Antibody Fv design against a soybean cupin domain

The target is a cupin domain protein from soybean (Glycine subgenus Soja), annotated as an (S)-ureidoglycine aminohydrolase. Its binding site combines helical and strand surface, with a hydrophobic patch bordered by charged side chains.

Target sequence: MTPNKLYFHLSPDLTTVFFHLTPELTMSVESKPTELRLLELGVISWTKWGRAPGQYESHTEAQETYFLLRGRVKFIPKDSTYDPIEFGAGDLVTIPKGLTCTWDISVAVDAHYKFQP

Starting Fv: VH: DVQLQESGPSLVKPSQTLSLTCSVTGDSITNYYWSWIRKFPGNRLEYMGFVFLESFTNYNPSLKSRISITRDTSKNQYYLDLNSVTTEDTATYYCANDSPEYWGQGTLVTVSA VL: DIVLTQSPATLSVTPGNSVSLSCRASQSISNNLHWYQQKSHESPRLLIKYATESVSGIPSRFSGSGSGTDFTLSINSVETEDFGMYFCQQINTEPPTFGGGTKLEIK

Structure prediction before any mutation:
Amino acid sequence: MTPNKLYFHLSPDLTTVFFHLTPELTMSVESKPTELRLLELGVISWTKWGRAPGQYESHTEAQETYFLLRGRVKFIPKDSTYDPIEFGAGDLVTIPKGLTCTWDISVAVDAHYKFQP
Amino acid sequence: DVQLQESGPSLVKPSQTLSLTCSVTGDSITNYYWSWIRKFPGNRLEYMGFVFLESFTNYNPSLKSRISITRDTSKNQYYLDLNSVTTEDTATYYCANDSPEYWGQGTLVTVSA
Amino acid sequence: DIVLTQSPATLSVTPGNSVSLSCRASQSISNNLHWYQQKSHESPRLLIKYATESVSGIPSRFSGSGSGTDFTLSINSVETEDFGMYFCQQINTEPPTFGGGTKLEIK
């Protein structure tokens, strides 16, 4: 069994953190994207999603992108030895297909999200 | 606890701009997104739109050419401007946080000549 | 726009009995539906979010069920303070829309 290694890097403009969960799986958190960026993505036409505080296990069947209007999340990839990945209101989060994880929600999530099979 | 209070005129003439203020206490307006909803005579509710962050807005398409929702973090207030009103805009107007969870008390605005 | 049809328009009930209020969507909205109560001269109050999730401070006699197009708000053992208007709201597709309401009144 090959151990998973979590590490990350920042985009050149320091707005996005990329988390390399495995060689094949990368997650990103973009802090406070511009209004123009959100318009180009069409965020307001995405489906709404919400979740009360609590701990929730999930497995992504496709890539998921979330823009949080409210929330605070500690995101814990399965078998990760690194600190939880944290994100909240104003963050644009992309989670790759095939990731098993826990969402540890401390402030209720209210988001737009898009499913990309 | 977040508390919301609408203020503004109760009477507006047709073709004028309806301008309302929501004053927020108990938390910073930077922590939420902020909505306007109205209730017409006959109990019909309409979601008007929201503002989030500095200028990210989402407006009901039926109002898109007439509506503006803005905020002022220094006053902890957000605002509704509805242009070119008609008698059909007579309603009770509510400000609310998020989608929505807490509502203000509501303010009746009558549009008549 | 997504149309929400609430039925019945008026529901008369004797306190202590249980009731169910219906909300039907013109297309699937998954679980993206909220329920509100509005009593005379009051602002709406959120009762249930995302079809089934309880809201802090709301009596446990209120519960929600359903997904897709058919949703139900249930009130077990109706109390006199429960009379008033009930609205459903979809938040799946912009713009958010409300149902026409159900009036719950004393029989």
């Amino acid at each position: 069994m090959t151990p998973n290694k979590l590490y990350f890097h920042l985009s050149p403009d320091l707005t996005t953190v990329f988390f390399h969960l495995t060689p094949e799986l990368t997650m990103s958190v973009e802090s406070k994207p511009t209004e123009l960026r959100l318009l180009e993505l069409g965020v307001i036409s995405w489906t709404k999603w919400g979740r009360a505080p609590g701990q929730y296990e999930s497995h992504t069947e496709a890539q998921e992108t979330y823009f949080l209007l409210r929330g605070r999340v500690k995101f814990i990839p399965k078998d990760s030895t690194y600190d939880p990945i944290e994100f909240g209101a104003g963050d644009l989060v992309t989670i790759p297909k095939g990731l098993t994880c826990t969402w540890d929600i401390s402030v209720a999530v209210d988001a737009h999200y898009k499913f990309q099979p | 606890d977040v508390q919301l209070q609408e203020s503004g005129p109760s009477l507006v003439k047709p073709s004028q701009t309806l301008s309302l203020t929501c004053s927020v206490t108990g938390d910073s307006i930077t922590n939420y997104y902020w909505s306007w909803i109205r209730k017409f005579p006959g109990n019909r509710l309409e979601y008007m739109g929201f503002v989030f962050l500095e200028s990210f807005t989402n407006y009901n398409p039926s109002l898109k050419s007439r509506i503006s929702i803005t905020r002022d973090t220094s006053k902890n207030q957000y605002y509704l401007d509805l242009n070119s009103v008609t008698t059909e805009d007579t309603a009770t107007y509510y400000c609310a946080n998020d989608s929505p969870e807490y509502w203000g008390q509501g303010t009746l605005v009558t549009v008549s000549a | 726009d997504i149309v929400l049809t609430q039925s019945p328009a008026t529901l008369s009930v004797t306190p202590g009995n249980s009731v169910s209020l219906s909300c039907r969507a013109s297309q699937s909205i998954s679980n993206n539906l909220h329920w509100y109560q509005q009593k005379s001269h009051e602002s709406p109050r959120l009762l249930i979010k995302y079809a089934t999730e309880s809201v802090s401070g709301i009596p446990s006699r209120f519960s929600g069920s359903g997904s897709g197009t058919d949703f139900t708000l249930s009130i077990n053992s109706v109390e006199t303070e429960d009379f008033g208007m009930y609205f459903c709201q979809q938040i799946n597709t912009e713009p958010p829309t409300f149902g026409g309401g159900t009036k719950l009144e004393i029989k």

Numbering is sequential along each chain. Binder residues are marked VH or VL. All structures and binding outcomes here are computed, and none has been checked by experiment.

The first variant is VH Y33→E, in CDR-H1, where the tyrosine rests against target L69 and D110 and hydrogen-bonds to D110. Its affinity is estimated to be far lower than that of the starting design, and no reliable binding pose emerges. The substitution probably costs ring packing while bringing a negative charge up to an aspartate.

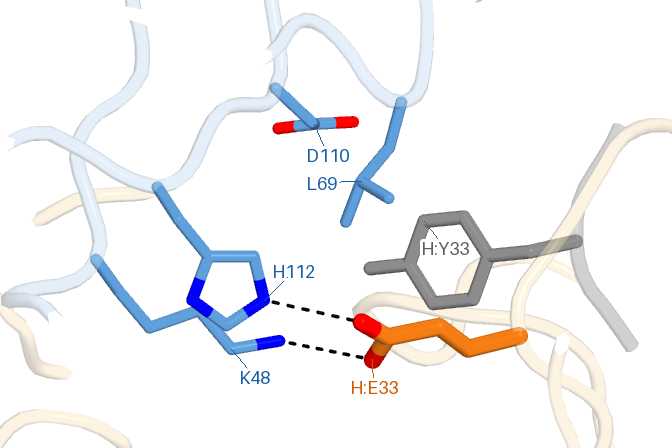
VH Y33→E near target K48, L69, D110 and H112, with the old side chain gray, the new one orange and target residues blue. Dashes in these pictures mark polar contacts in a single prediction; only those that persist from model to model count as bonds in the text.

Next is VH Y32→F/VL Y50→F/VL I91→E. The tyrosines lie against target R70 and G50 respectively, and the isoleucine grazes target K48. Predicted affinity drops sharply, and the Fv cannot be placed with confidence. The lost hydroxyls or the new charge could be responsible, but their effects cannot be separated.

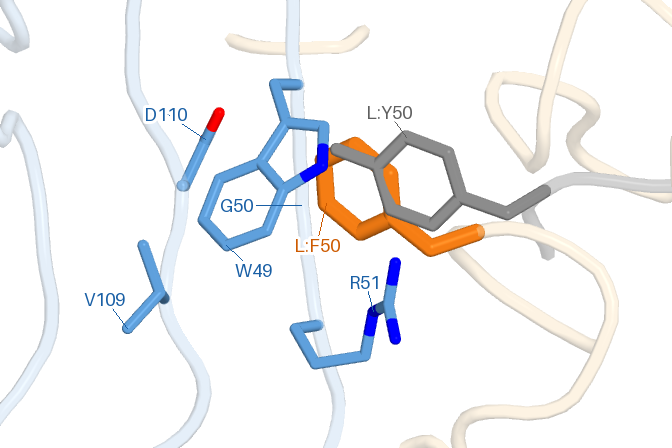
VL Y50→F with target W49, G50, R51 and D110.

VH F52→Y/L53→W/T57→V alters CDR-H2. VH F52 sits against target F67, L69 and G90, VH L53 meets target K32, and VH T57 brushes target E35 and I44. Modelled recognition is much poorer than in the running best, with no dependable pose. Extra bulk and a hydroxyl may fit badly against the hydrophobic patch.

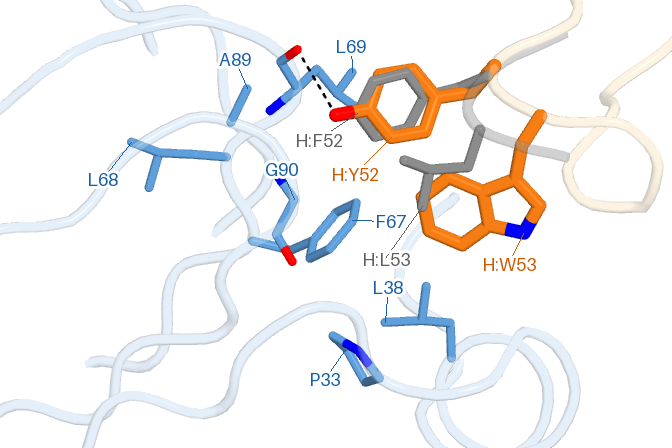
VH F52→Y/L53→W with target L38, F67, L69 and G90.

VH Y33→G/VH F52→I/VL N92→D replaces both rings that contact target L69, plus a CDR-L3 asparagine lightly touching target T47 and K48. This pushes predicted binding far downward and leaves the pose uncertain. Removing so much packing surface at once is a plausible cause.

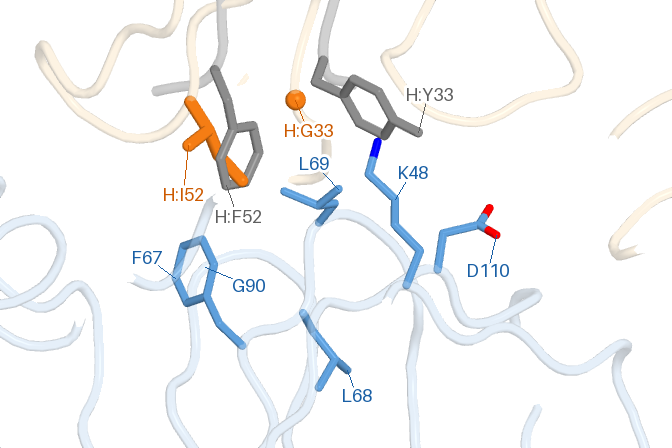
VH F52→I/Y33→G with target F67, L69 and D110.

In VH F56→L/VH S99→T/VL E53→Q, the original phenylalanine covers target L38, I44 and F67, the serine hydrogen-bonds to target D110, and the glutamate skims target A52. The variant is expected to bind more strongly and becomes the running best. The pose shifts: VH L56 lies against target E35 and L39, VL Q53 settles onto target A52, and VH T99 makes no lasting contact. VH Y33 trades target D110 for packing and a hydrogen bond with H112, while VH Y32 gains target L69 and VH F52 loses target G90. The new seating may explain the gain, which cannot be credited to any single substitution.

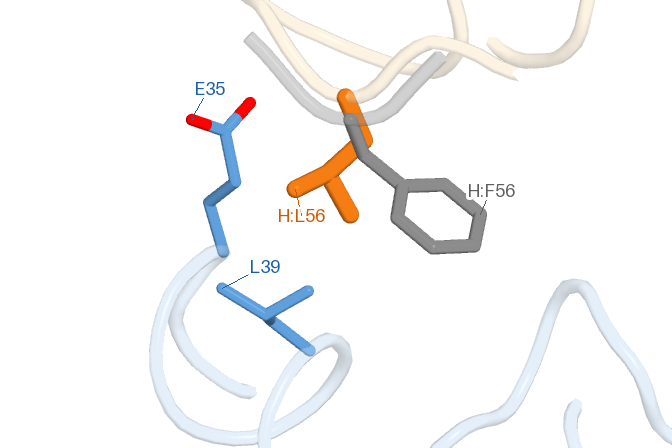
VH F56→L with target E35 and L39, the old binder laid onto the new pose.

VL I91→T changes a CDR-L3 residue that now leans on target K48. Affinity is estimated to be lower than that of the running best. Threonine only grazes the lysine, suggesting that the longer, nonpolar isoleucine better covers its hydrocarbon stem.

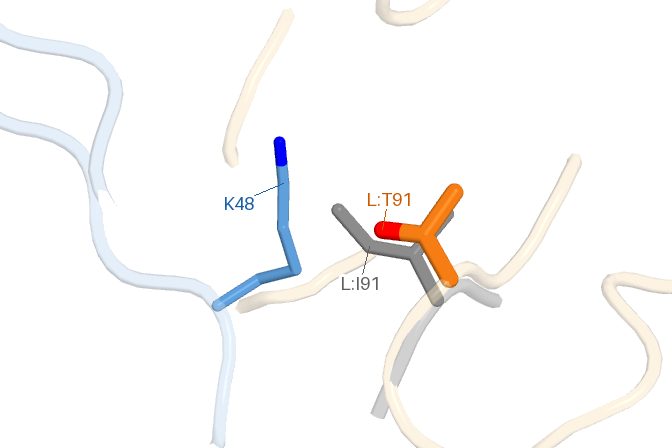
VL I91→T beside target K48.

VH Y33→R/VH L53→P/VL I91→L replaces the tyrosine against target L69 and H112, a leucine just reaching target E35 and L38, and the isoleucine on target K48. Computed affinity worsens greatly, and no trustworthy pose is found. Arginine might be repelled by target K48, or proline might distort CDR-H2.

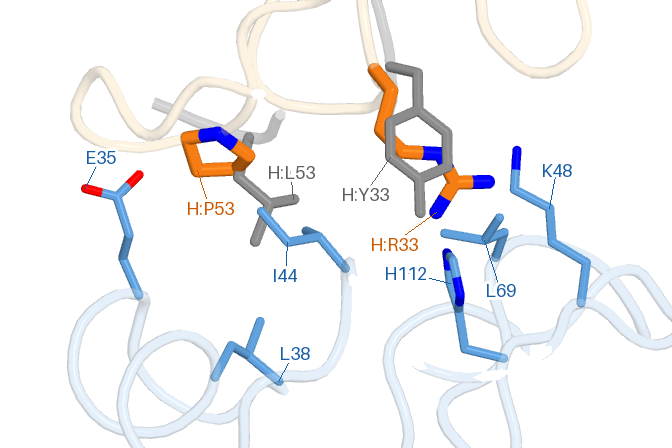
VH Y33→R/L53→P with target E35, K48, L69 and H112, the variant laid onto the earlier pose.

VH Y33→E is tested on the shifted pose, where the tyrosine contacts target L69 and hydrogen-bonds to H112. Predicted recognition improves, making this the running best. Glutamate keeps the packing against both residues and the hydrogen bond. VH N58 gains a hydrogen bond to the backbone of target I44, and a like-charge approach between VH E54 and target E35 disappears. The contrast with the first variant probably reflects the surroundings: this position now faces a histidine, a better partner for a carboxylate than target D110.

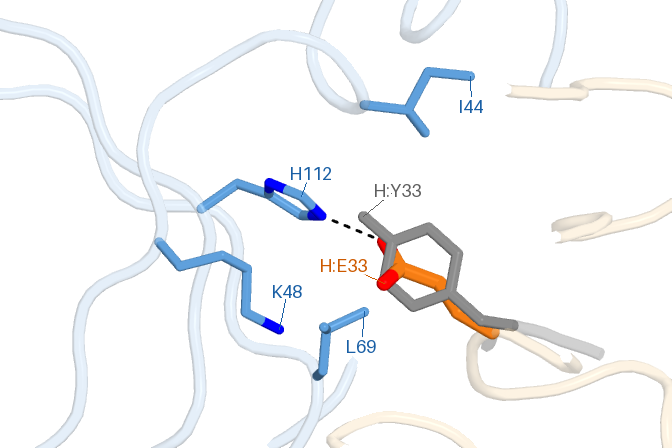
VH Y33→E with target I44, K48, L69 and H112.

VH F52→L replaces the ring nestled among target I44, F67 and L69. Predicted binding barely moves, and the running best stays. Leucine touches these residues more loosely, and VH L56 loses a backbone hydrogen bond to target E35. Apparently a smaller hydrophobic side chain can suffice here.

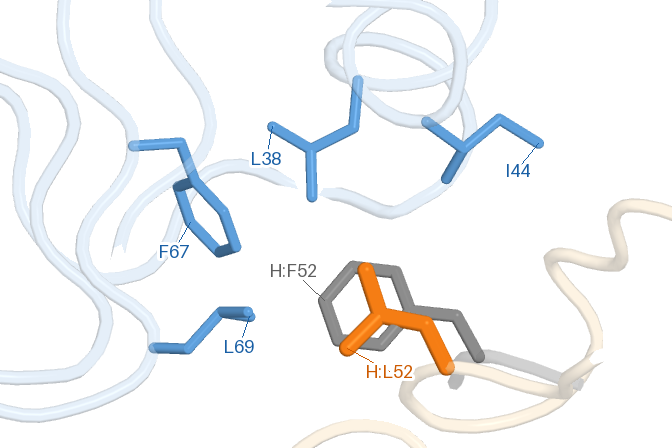
VH F52→L with target I44, F67 and L69.

VH F50→P/L56→G/N58→T changes the residues around target I44. VH F50 rests on it, VH N58 hydrogen-bonds to its backbone, and VH L56 spans target E35, L38, L39 and I44. Binding is expected to be much weaker, and the complex has no convincing arrangement. Together the substitutions probably strip away much of the grip on the helices.

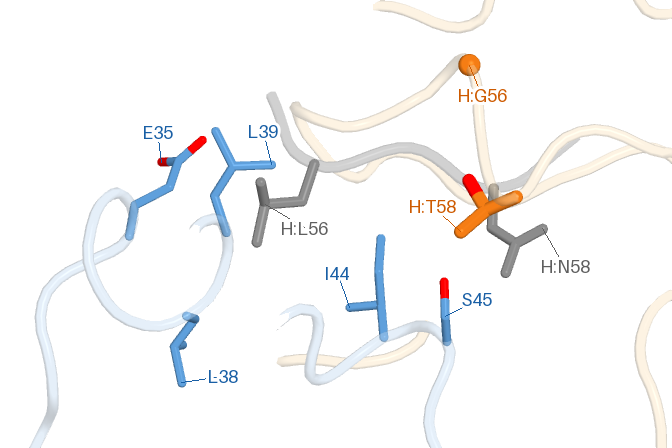
VH L56→G/N58→T with target E35, L38, L39 and I44, the variant laid onto the earlier pose.

VL P96→Y replaces a CDR-L3 proline with no persistent target contact. Affinity is estimated to be higher, and the variant becomes the running best. The tyrosine only brushes target K48 and H112. It may fill spare space, but these light contacts do not fully explain the gain.

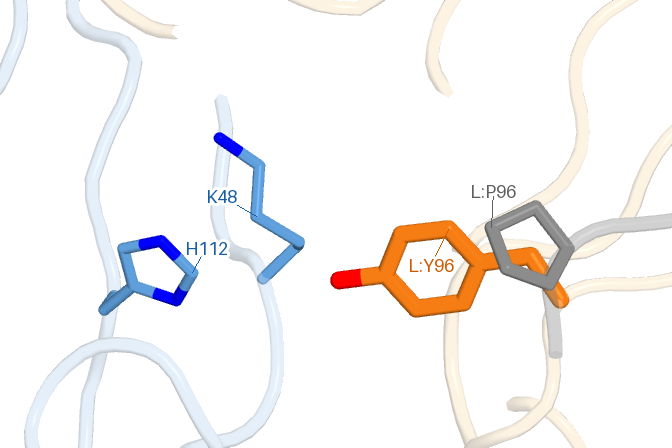
VL P96→Y with target K48 and H112.

VH E33→D shortens the acid that contacts target L69 and hydrogen-bonds to H112. Predicted affinity falls steeply. Aspartate keeps the hydrogen bond and forms a salt bridge with target K48, but loses the packing against L69 and H112. VH E101 pairs with target R70, yet VH E54 again approaches target E35, VL N32 loses its hydrogen bond to the target K48 backbone, and VL E94 no longer rests on target S45. Reach seems to matter here, and the new salt bridges do not compensate.

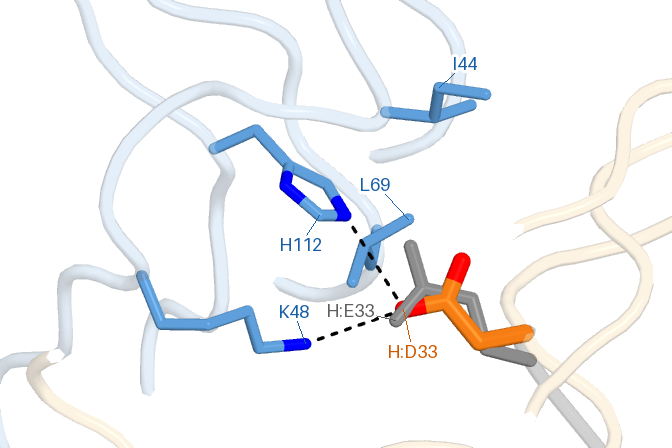
VH E33→D with target I44, K48, L69 and H112.

VH N31→D/F52→L/P100→Y changes the ring against target I44, F67 and L69, plus two residues without stable target contacts. Modelled recognition about equals that of the running best, which is retained. The leucine contacts target I44 and L69, while VH D31 and Y100 remain unengaged. VH E33 gains a salt bridge to target K48 and VH T99 meets target R70. Leucine again appears tolerated.

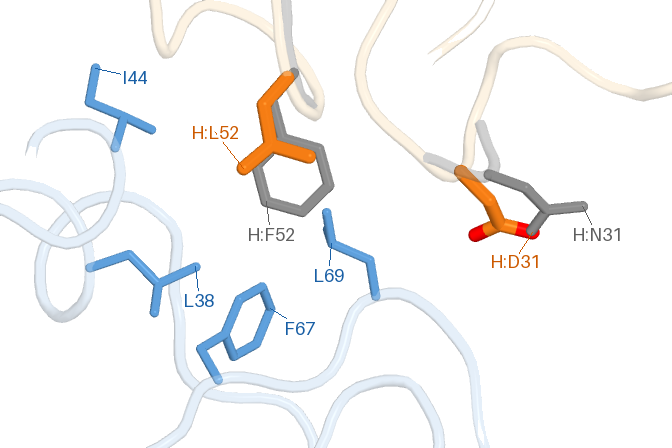
VH F52→L/N31→D with target I44, F67 and L69.

VL Y50→N replaces a CDR-L2 tyrosine that lies along target K48, W49 and G50 and hydrogen-bonds to D110. This pushes predicted binding downward. Asparagine hydrogen-bonds to the target G50 backbone, and salt bridges form from VH E33 to target K48 and from VL K49 to target D110. These apparently cannot replace the ring's broad contact with the strand.

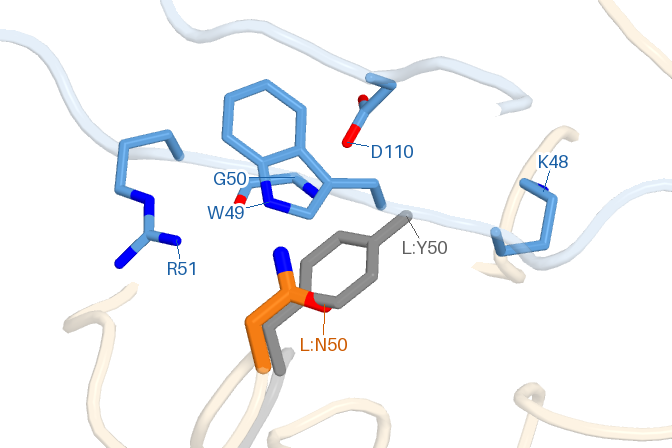
VL Y50→N with target K48, W49, G50 and D110.

VL Y50→K replaces the same tyrosine along the same strand. The variant is expected to bind far more weakly than the running best, and its pose is unresolved. Lysine likewise lacks a flat ring, and its positive charge may be unwelcome near target K48 and R51.

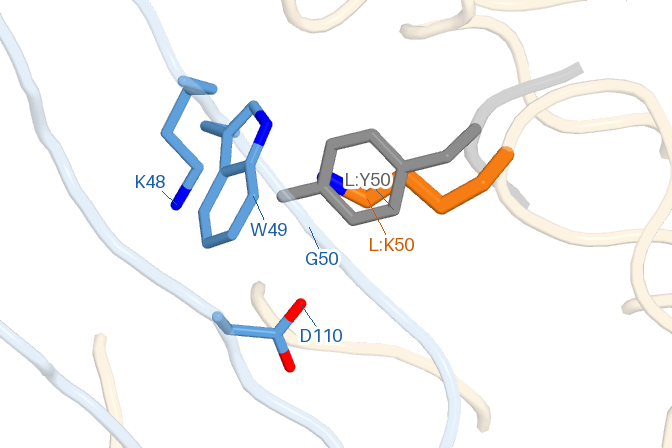
VL Y50→K with target K48, W49, G50 and D110.

VL N32→S changes a CDR-L1 residue that rests against target K48 and hydrogen-bonds to its backbone. Affinity is estimated to be close to that of the running best, which stays. Serine loses the packing but keeps the hydrogen bond, and target K48 gains a salt bridge with VH E33 and a backbone hydrogen bond with VL I91. The preserved hydrogen bond probably matters more than side-chain size.

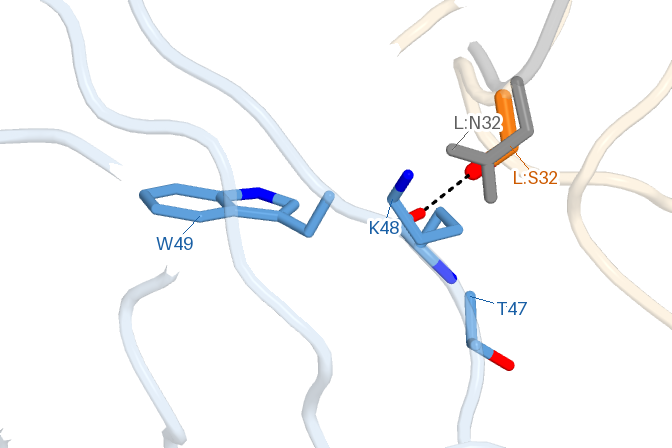
VL N32→S with target T47, K48 and W49.

The best design overall carries VH Y33→E/F56→L/S99→T and VL E53→Q/P96→Y. It is predicted to bind far better than the starting Fv, with a confidently modelled interface.

Final Fv: VH: DVQLQESGPSLVKPSQTLSLTCSVTGDSITNYEWSWIRKFPGNRLEYMGFVFLESLTNYNPSLKSRISITRDTSKNQYYLDLNSVTTEDTATYYCANDTPEYWGQGTLVTVSA VL: DIVLTQSPATLSVTPGNSVSLSCRASQSISNNLHWYQQKSHESPRLLIKYATQSVSGIPSRFSGSGSGTDFTLSINSVETEDFGMYFCQQINTEPYTFGGGTKLEIK

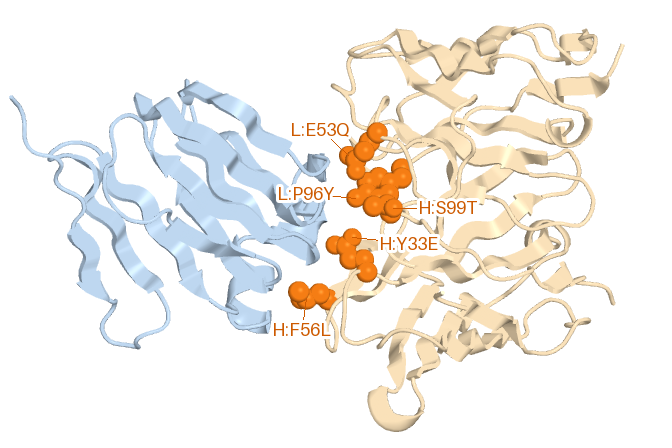
The final complex, with the target pale blue, the binder pale orange and side chains that differ from the start as orange spheres.

The predictions favor hydrophobic cover over target L39, I44, F67 and L69, supplied by VH F50, VH L56 and either phenylalanine or leucine at VH 52. Around this patch, the best design has CDR-H2 hydrogen bonds to target E35 and the I44 backbone, and a salt bridge from VH D98 to target R70. At VH 33 the predictions favor glutamate, long enough to reach both target L69 and H112, but only in the pose where it faces H112 instead of D110. Along target K48 to G50 they favor tyrosine at VL 50, isoleucine at VL 91 and a small hydrogen-bonding residue at VL 32, with tyrosine at VL 96 nearby.

They disfavor aspartate at VH 33, threonine at VL 91, asparagine or lysine at VL 50, and removing several packing side chains together. On this target, extra salt bridges do not appear to make up for lost packing.